# Shaping a Helical Minibinder Against HutD

The target was the HutD protein from Micrococcales, in a sequence that may represent one domain of it: MTRVQILRAASRPVSRWRNGGGETSEIAHHPPGAETDWWWRASIATITQDGTFSPFPGCDRVLVPLDGAVRLAIAGTPRDVPRLGALRFRGEEDVRAVDVTHRTTDLNIIVSRDRGTADLKIGAAPGSRLAPSPGQSLLVVALSDDVVTDTVALAYLDAALFTAGDEIIIRHGLVAVIELTDLRYS

The starting design was a minibinder of 64 residues: MSLREIAALAGKPTPEERKALEEMADILAKILVRLAKEGDDPEKYEEYAEIFFVVIDVLEADKQ

Predicted structure:
């Protein structure tokens, strides 16, 4: 029987980038035992200086700035991404953080294009029932320090992960809701 | 009689009471998050959660 998995931000390992320009803290990946063969991964990253994103060939990505806008050059063309705006791009793209003046924090979703899709939405009205369909996982990430559901309270950047047969009801606070759909489900 | 039943008998909140309930919900939510983060006092969490969910249910019913 699958249960709602609570993924506490305080328990996450932190990986420093090789170029020193940031850190990544993984929320989750799937399947859980697949250290390199995962088909989706969710993480919190900080960016502290200009620098190039690692490529992820064959993947689609979603990036959401959490505490301020970020300026990204995509194939050399600069673009501002506002706080809580979602930027979607291919993992093969040449993407660089540019004009970095402050530490910024981002939610990142990476999905193998031939295995699945990610649909991301910011916010859920109080009373919203979040229940995935068969073949879907829901990842719910707390974007405020006051998130309460019918079953659990979540601190900032804590997450809940669950599949069909489980659900949560949002009662208070701001969340990101990520629907992760397995294209190979039958 | 449960807290939920007592709240139902009280009826629709006035605008002033609604504002107070909203402030109470905000405070209780932060307390619940702190208790959940600490994780070592499930009885206290449950006590505040009961009150919180009654408050939320009153606020949600009033919107209807």
């Amino acid at each position: 029987m699958t249960r709602v998995q609570i993924l506490r931000a305080a328990s996450r390992p932190v990986s420093r980038w090789r170029n020193g320009g940031g850190e990544t803290s993984e929320i989750a990946h799937h399947p859980p035992g697949a250290e390199t063969d995962w088909w989706w991964r969710a993480s919190i990253a900080t960016i502290t200086q200009d620098g190039t994103f690692s490529p992820f060939p064959g993947c689609d990505r979603v990036l959401v700035p959490l505490d301020g806008a970020v300026r990204l050059a995509i194939a050399g063309t600069p673009r501002d991404v506002p706080r809580l705006g979602a930027l979607r791009f291919r993992g093969e793209e040449d993407v660089r953080a540019v004009d970095v003046t402050h530490r910024t924090t981002d939610l990142n979703i990476i999905v193998s294009r031939d295995r699945g899709t990610a649909d991301l939405k910011i916010g859920a009205a109080p009373g919203s029932r979040l229940a995935p369909s068969p073949g879907q996982s829901l990842l719910v990430v707390a974007l405020s320090d006051d998130v309460v559901t019918d079953t659990v309270a979540l601190a900032y950047l804590d997450a809940a992960l669950f599949t069909a047969g489980d659900e949560i009801i949002i009662r208070h606070g701001l969340v990101a809701v990520i629907e992760l759909t397995d294209l190979r489900y039958s | 009689m449960s807290l939920r039943e007592i709240a139902a008998l009280a009826g629709k909140p006035t605008p002033e009471e609604r504002k107070a309930l909203e402030e109470m919900a905000d405070i209780l939510a932060k307390i619940l998050v702190r208790l959940a983060k600490e994780g070592d006092d499930p009885e206290k969490y449950e006590e505040y959660a009961e009150i919180f969910f009654v408050v939320i249910d009153v606020l949600e019913a009033d919107k209807q």

The site consisted mainly of a target loop running from Asp145 to Tyr156, together with the nearby Arg171 and His172. On the binder's second helix, Ala29, Leu32, Val33 and Ala36 lay against this loop, while Asp26 hydrogen-bonded to target His172 and Lys30 paired with target Asp145. The third helix contributed the aromatic rings of Tyr45, Phe52 and Phe53, and its Asp57 and Glu60 formed salt bridges with target Arg171.

All structures and binding effects described here came from a model that predicted each complex and scored its interface, and none was measured. Each variant was made from the best design up to that point, called the working design, and every mutation was in the binder.

## The helical faces along the target loop

The first variant carried Ala49Phe, at a third-helix position where alanine had no steady contact with the target. Computed binding went up sharply, and the variant became the working design. The new ring lay against target Val148, Thr151 and Val152, probably covering a largely nonpolar patch that a methyl group could not reach. Elsewhere, binder Lys37 gained contact with target Ala155, while Lys30 lost its salt bridge and Phe53 lost contact with target Val148 and Arg171.

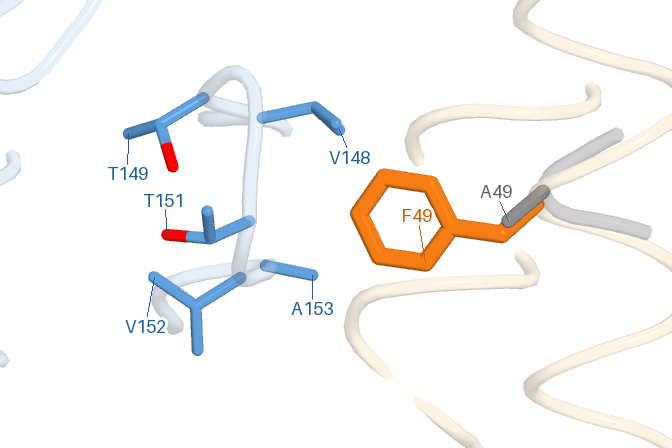
Ala49Phe beside target Val148, Thr151 and Val152, with the old side chain in gray, the new one in orange and target residues in blue. Only one of the repeated predictions is pictured each time, with dashes for its possible hydrogen bonds; only those that persist from model to model count as bonds in the text.

Lys37Leu replaced the second-helix lysine that now rested on target Ala155. This variant was inferior by the score and was set aside. Leucine still touched Ala155, so the loss may have come from removing a positive charge near target Asp145.

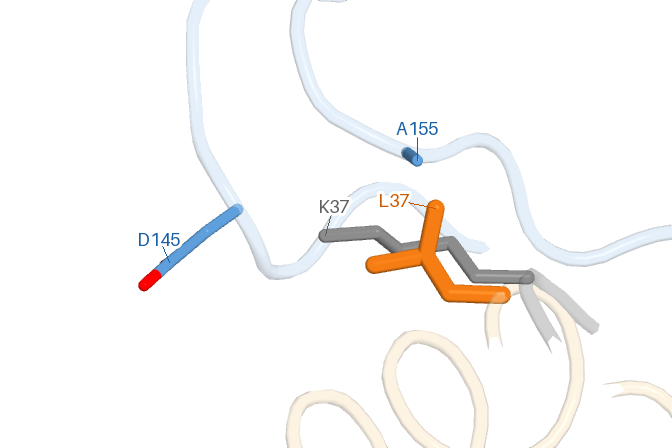
Lys37Leu with target Asp145 and Ala155.

Val33His and Ala36Ile were introduced together on the second helix. Val33 had nestled among target Asp145, Asp146, Leu154 and Ala155, whereas Ala36 only grazed target Arg8 and Ala153. Computed binding fell steeply, and the pair was dropped. The binder could no longer be placed with confidence. Both mutations added bulk close to the loop, which suggested crowding, although their effects could not be separated.

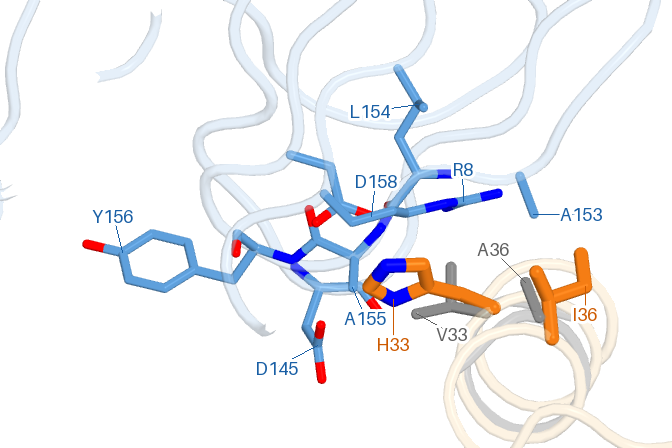
Val33His and Ala36Ile, laid onto the earlier design's pose, near target Arg8, Asp145, Ala153, Leu154 and Ala155.

One helical turn before position 33, Ala29His changed an alanine that sat against target Asp146 and His172. The result was far inferior by the score, and alanine stayed. No reliable arrangement of the complex emerged, plausibly because a space suited to a methyl group could not hold an imidazole ring.

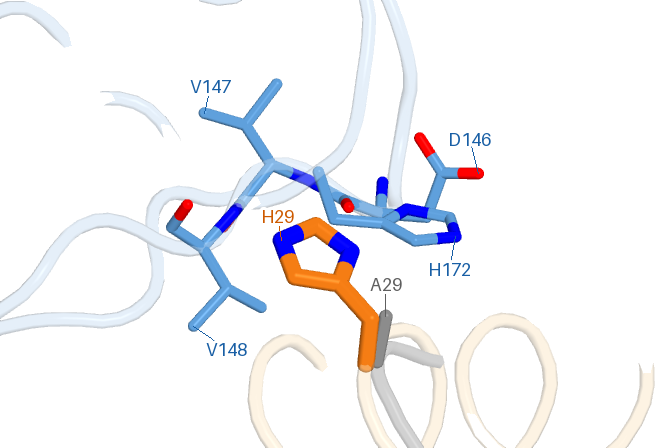
Ala29His, superimposed on the earlier design's pose, with target Asp146, Val147, Val148 and His172.

## The edge at target Arg171 and His172

Glu60Arg reversed the charge of a third-helix residue that formed a salt bridge with target Arg171. Computed binding went down, so the glutamate was retained. The new arginine stood close to Arg171, and repulsion between the two positive groups was the likely cause.

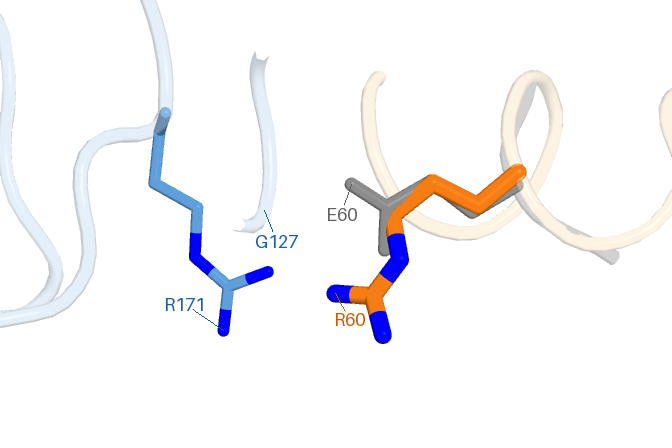
Glu60Arg with target Gly127 and Arg171.

On the second helix, Ala25Met lengthened a side chain that had only just reached target His172. The variant proved superior by the score and became the working design. Methionine settled against His172, while binder Phe52 lost its contact with that residue. The long, flexible side chain probably helped by conforming to the histidine ring across a gap that alanine had left open.

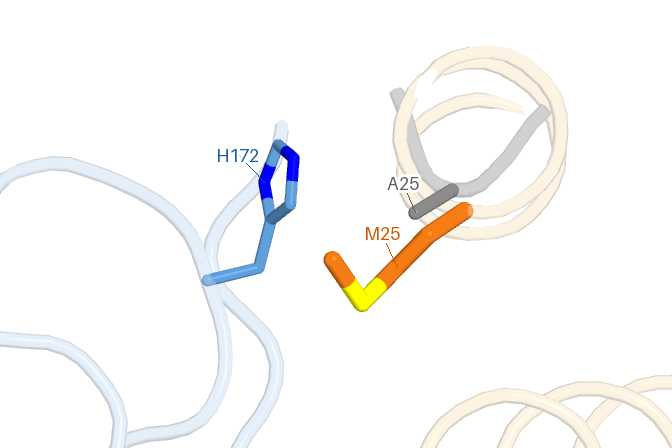
Ala25Met next to target His172.

## The loop backbone and its surroundings

The next variant combined Val33Ser with Ile56Val. Val33 contacted target Asp145, Asp146, Leu154 and Ala155, and Ile56, on the third helix, brushed target Arg171. Computed binding rose, and both mutations were carried forward.

Ser33 stayed against Asp145 and formed hydrogen bonds to the backbone of Asp145 and Leu154. Val56 made firmer contact with Arg171. Binder Phe49 also reached target Ala153, although Lys37 lost a salt bridge to target Asp145. Loops often leave backbone groups free to accept or donate hydrogen bonds, so a small hydroxyl-bearing residue may have suited this spot better than valine. Neither mutation was tested alone, however, and the gain belonged to the pair.

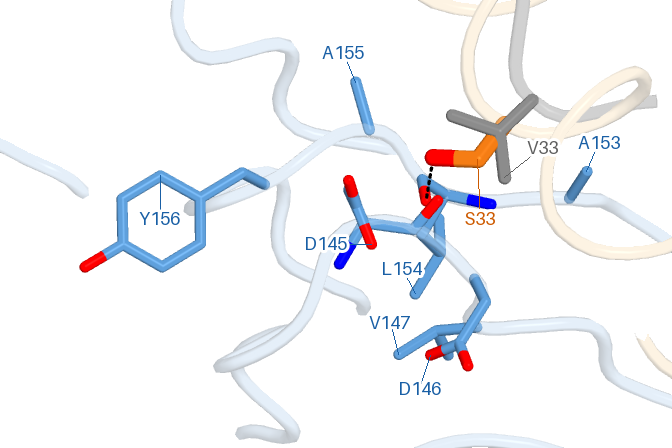
Val33Ser among target Asp145, Asp146, Leu154 and Ala155.

Lys37Thr and Phe53Trp altered one residue on each contacting helix. The lysine had leaned on target Ala155, and the phenylalanine on target Asp150. By the score this combination was far inferior, and it was discarded. Thr37 scarcely reached Ala155, Trp53 touched both Asp150 and Arg171, and binder Phe49 lost target Ala153. Either the loss of the long, charged lysine or a shift caused by the larger indole could have been responsible. An added contact was evidently no guarantee of a better prediction.

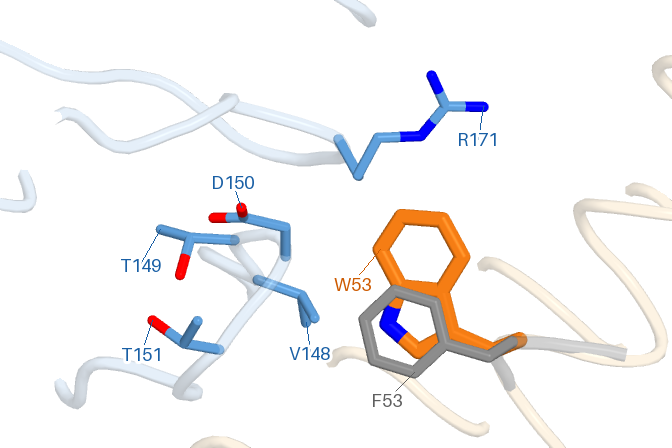
Phe53Trp with target Val148, Thr149, Asp150 and Arg171.

Asp40Asn neutralized a residue in a binder loop that had no lasting contact with the target. Computed binding stayed about level, and the working design was left as it was. Asparagine found no partner either, consistent with a position outside the interface.

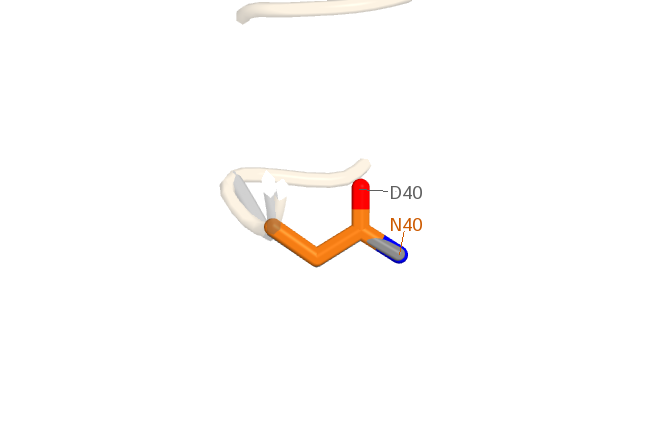
Asp40Asn, with no target residue near enough to be drawn.

## The third helix and the outer surface

Phe49Ile exchanged the ring lying across target Val148, Thr151, Val152 and Ala153 for a branched aliphatic group. Computed binding dropped a long way, and Phe49 was kept. The model found no dependable placement for this variant. Hydrophobic character alone thus seemed insufficient at position 49, where the reach and flat face of the ring probably mattered.

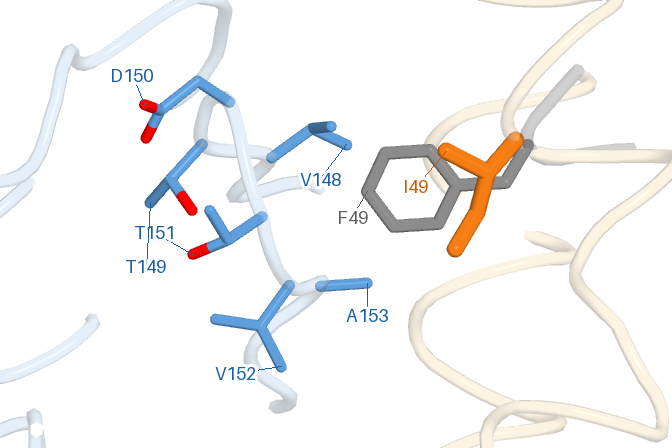
Phe49Ile beside the target segment from Val148 to Ala153.

Arg4Glu, on the first helix, was paired with Val54Thr, on the third. Neither original residue consistently touched the target. The variant scored about the same as the working design and was not adopted. Both new side chains also stayed clear of the target. Binder Phe53 gained contact with target Arg171 and Phe49 lost target Ala153, with no evident net effect.

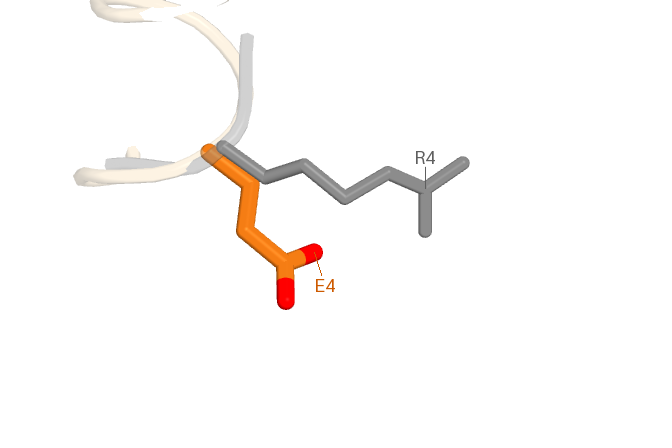
Arg4Glu, with no target residue within drawing range.

Tyr45Phe and Phe53Asp changed two aromatic residues of the third helix. Tyr45 had rested on target Ala153 and hydrogen-bonded to its backbone, while Phe53 lay against target Asp150. Together they lowered computed binding, and neither was kept.

Phe45 preserved the contact with Ala153 but had no hydroxyl for the hydrogen bond, and Asp53 made no steady contact. Binder Phe49 traded target Ala153 for Asp150, and Ser33 no longer fitted closely against target Asp145. The missing hydrogen bond, the missing ring and a new negative charge near Asp150 were all plausible contributors.

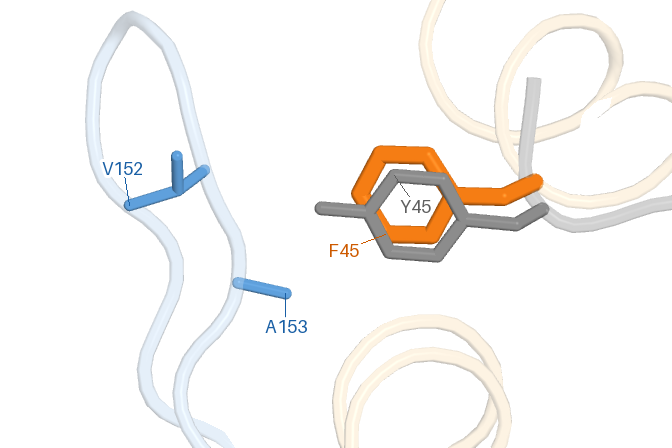
Tyr45Phe with target Val152 and Ala153.

In Phe52Leu, a smaller hydrophobic residue replaced the ring spanning target Val148 and Arg171. The variant was inferior by a wide margin in the score, so Phe52 remained. Its position on the target was too uncertain for contacts to be assigned. A phenyl ring can both cover a valine and lie alongside an arginine, and leucine may have been unable to serve both roles.

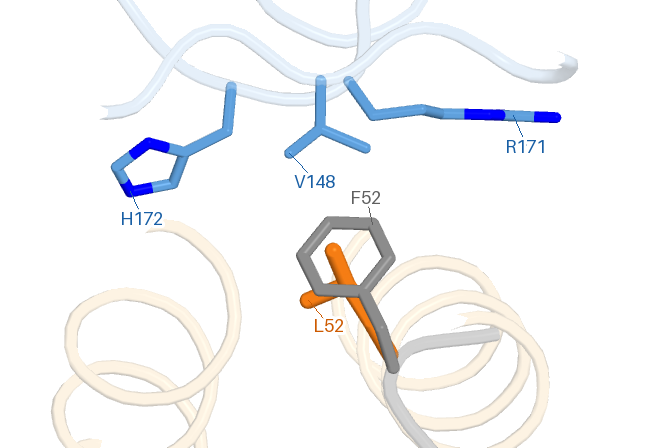
Phe52Leu with target Val148, Arg171 and His172.

Glu60Asp shortened an acidic side chain that, in the current working design, no longer held a steady target contact. Computed binding was essentially unchanged, and the mutation was not carried forward. Aspartate did form a salt bridge with target Arg171, but such pairs often yield little when water competes for both charges. Taken with Glu60Arg, this suggested that avoiding a positive charge here mattered more than securing the bridge.

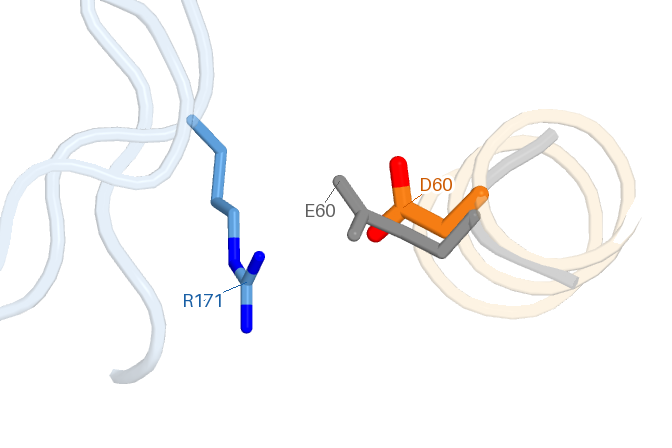
Glu60Asp next to target Arg171.

Near the binder's amino terminus, Ser2Thr modified a loop residue with no regular partner on the target. The score hardly moved, and serine was left in place. Threonine likewise stayed out of contact, which probably explained the indifference.

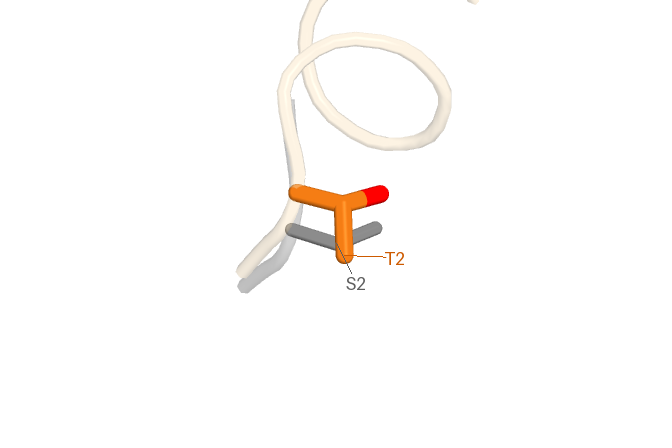
Ser2Thr, with no target residue close enough to appear.

## Close contacts on both helices

Ser33His replaced the serine that touched target Asp145 and hydrogen-bonded to the backbone of Asp145 and Leu154. Computed binding went down greatly, and the variant was rejected. No trustworthy complex was predicted. Here histidine was the only mutation, so it was harmful in the model even without the earlier Ala36Ile. Since both valine and serine had been accommodated, excess size was a likelier explanation than lost hydrogen bonds alone.

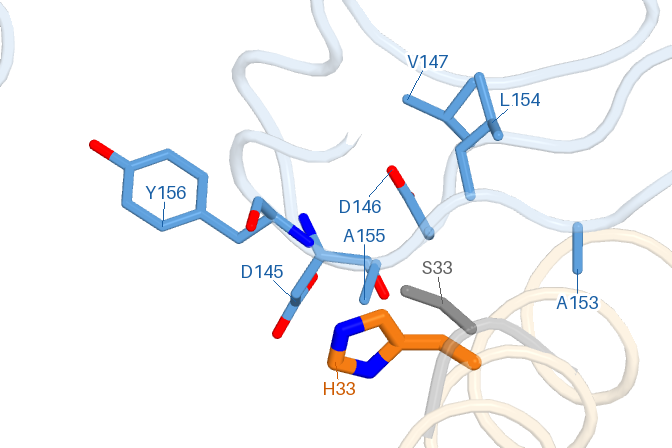
Ser33His among target Asp145, Asp146, Leu154 and Ala155.

Met25Phe and Lys30Glu were made together. Met25 lay on target His172, and Lys30 had by now regained its salt bridge with target Asp145. The score placed this variant far below the working design, which stayed unchanged. The model could not settle on a bound arrangement. Glutamate would be expected to repel target Asp145 and Asp146, and a rigid ring might fit against His172 less readily than methionine, but the share of each was unknown.

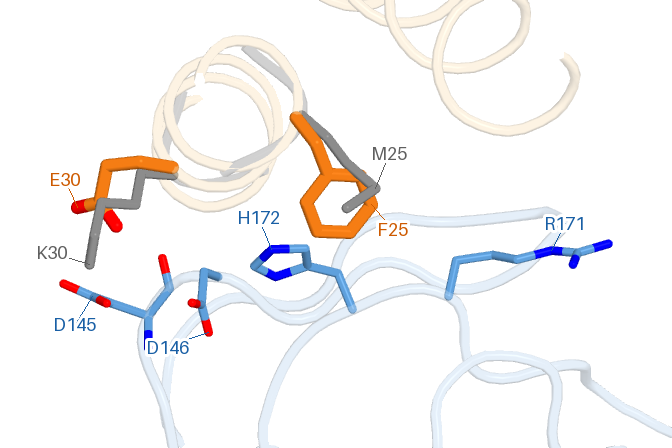
Met25Phe and Lys30Glu, laid onto the earlier design's pose, with target Asp145, Asp146, Arg171 and His172.

Phe49Tyr added a hydroxyl to the ring that covered target Val148, Thr151, Val152 and Ala153. The variant was inferior by the score, and phenylalanine was retained. Tyr49 kept its packing against Val148 and Val152 and hydrogen-bonded to the backbone of target Thr149, Thr151 and Val152, while binder Phe53 gained contact with target Arg171. The new bonds may not have repaid the cost of stripping water from the hydroxyl and giving up packing on Thr151 and Ala153. The penalty was smaller than with isoleucine, in keeping with a preference for an aromatic ring.

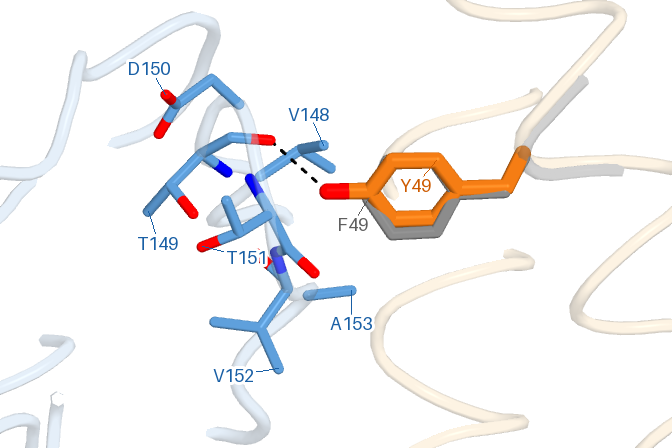
Phe49Tyr with target Val148, Thr149, Thr151, Val152 and Ala153.

## The interface as a whole

The best design carried Ala25Met, Val33Ser, Ala49Phe and Ile56Val and was far superior to the start by the score. Its sequence was: MSLREIAALAGKPTPEERKALEEMMDILAKILSRLAKEGDDPEKYEEYFEIFFVVVDVLEADKQ

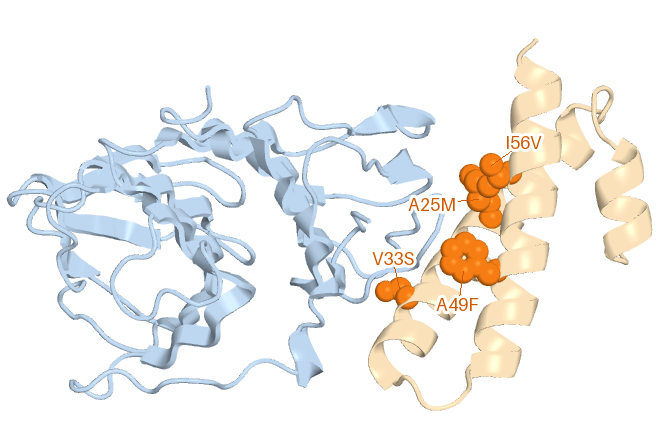
The whole final complex, with the target in pale blue, the binder in pale orange and side chains that differ from the start as orange spheres.

In this confidently predicted interface, the third helix supplied an aromatic face. The predictions favored phenylalanine at binder position 49, over target Val148 and Thr151 to Ala153, and at position 52, against target Val148 and Arg171. Tyr45, Phe53 and Val56 completed this face, although each was varied only alongside another mutation.

On the second helix, the predictions favored small residues close to the target loop: alanine at 29 and, in company with Val56, a serine at 33 that bonded to the target backbone. They also favored methionine at 25, reaching target His172, and lysine at 37, near target Asp145 and Ala155. Lys30 offered a further positive charge to Asp145. Binder Asp26 and Leu32 made contacts but were never varied.

The changes to avoid, as far as the predictions showed, were bulky residues such as histidine at 29 or 33, aliphatic replacements for the rings at 49 or 52, and a hydroxyl on the ring at 49. A positive charge beside target Arg171 was also disfavored, as, less certainly, was a negative charge beside target Asp145 or Asp150.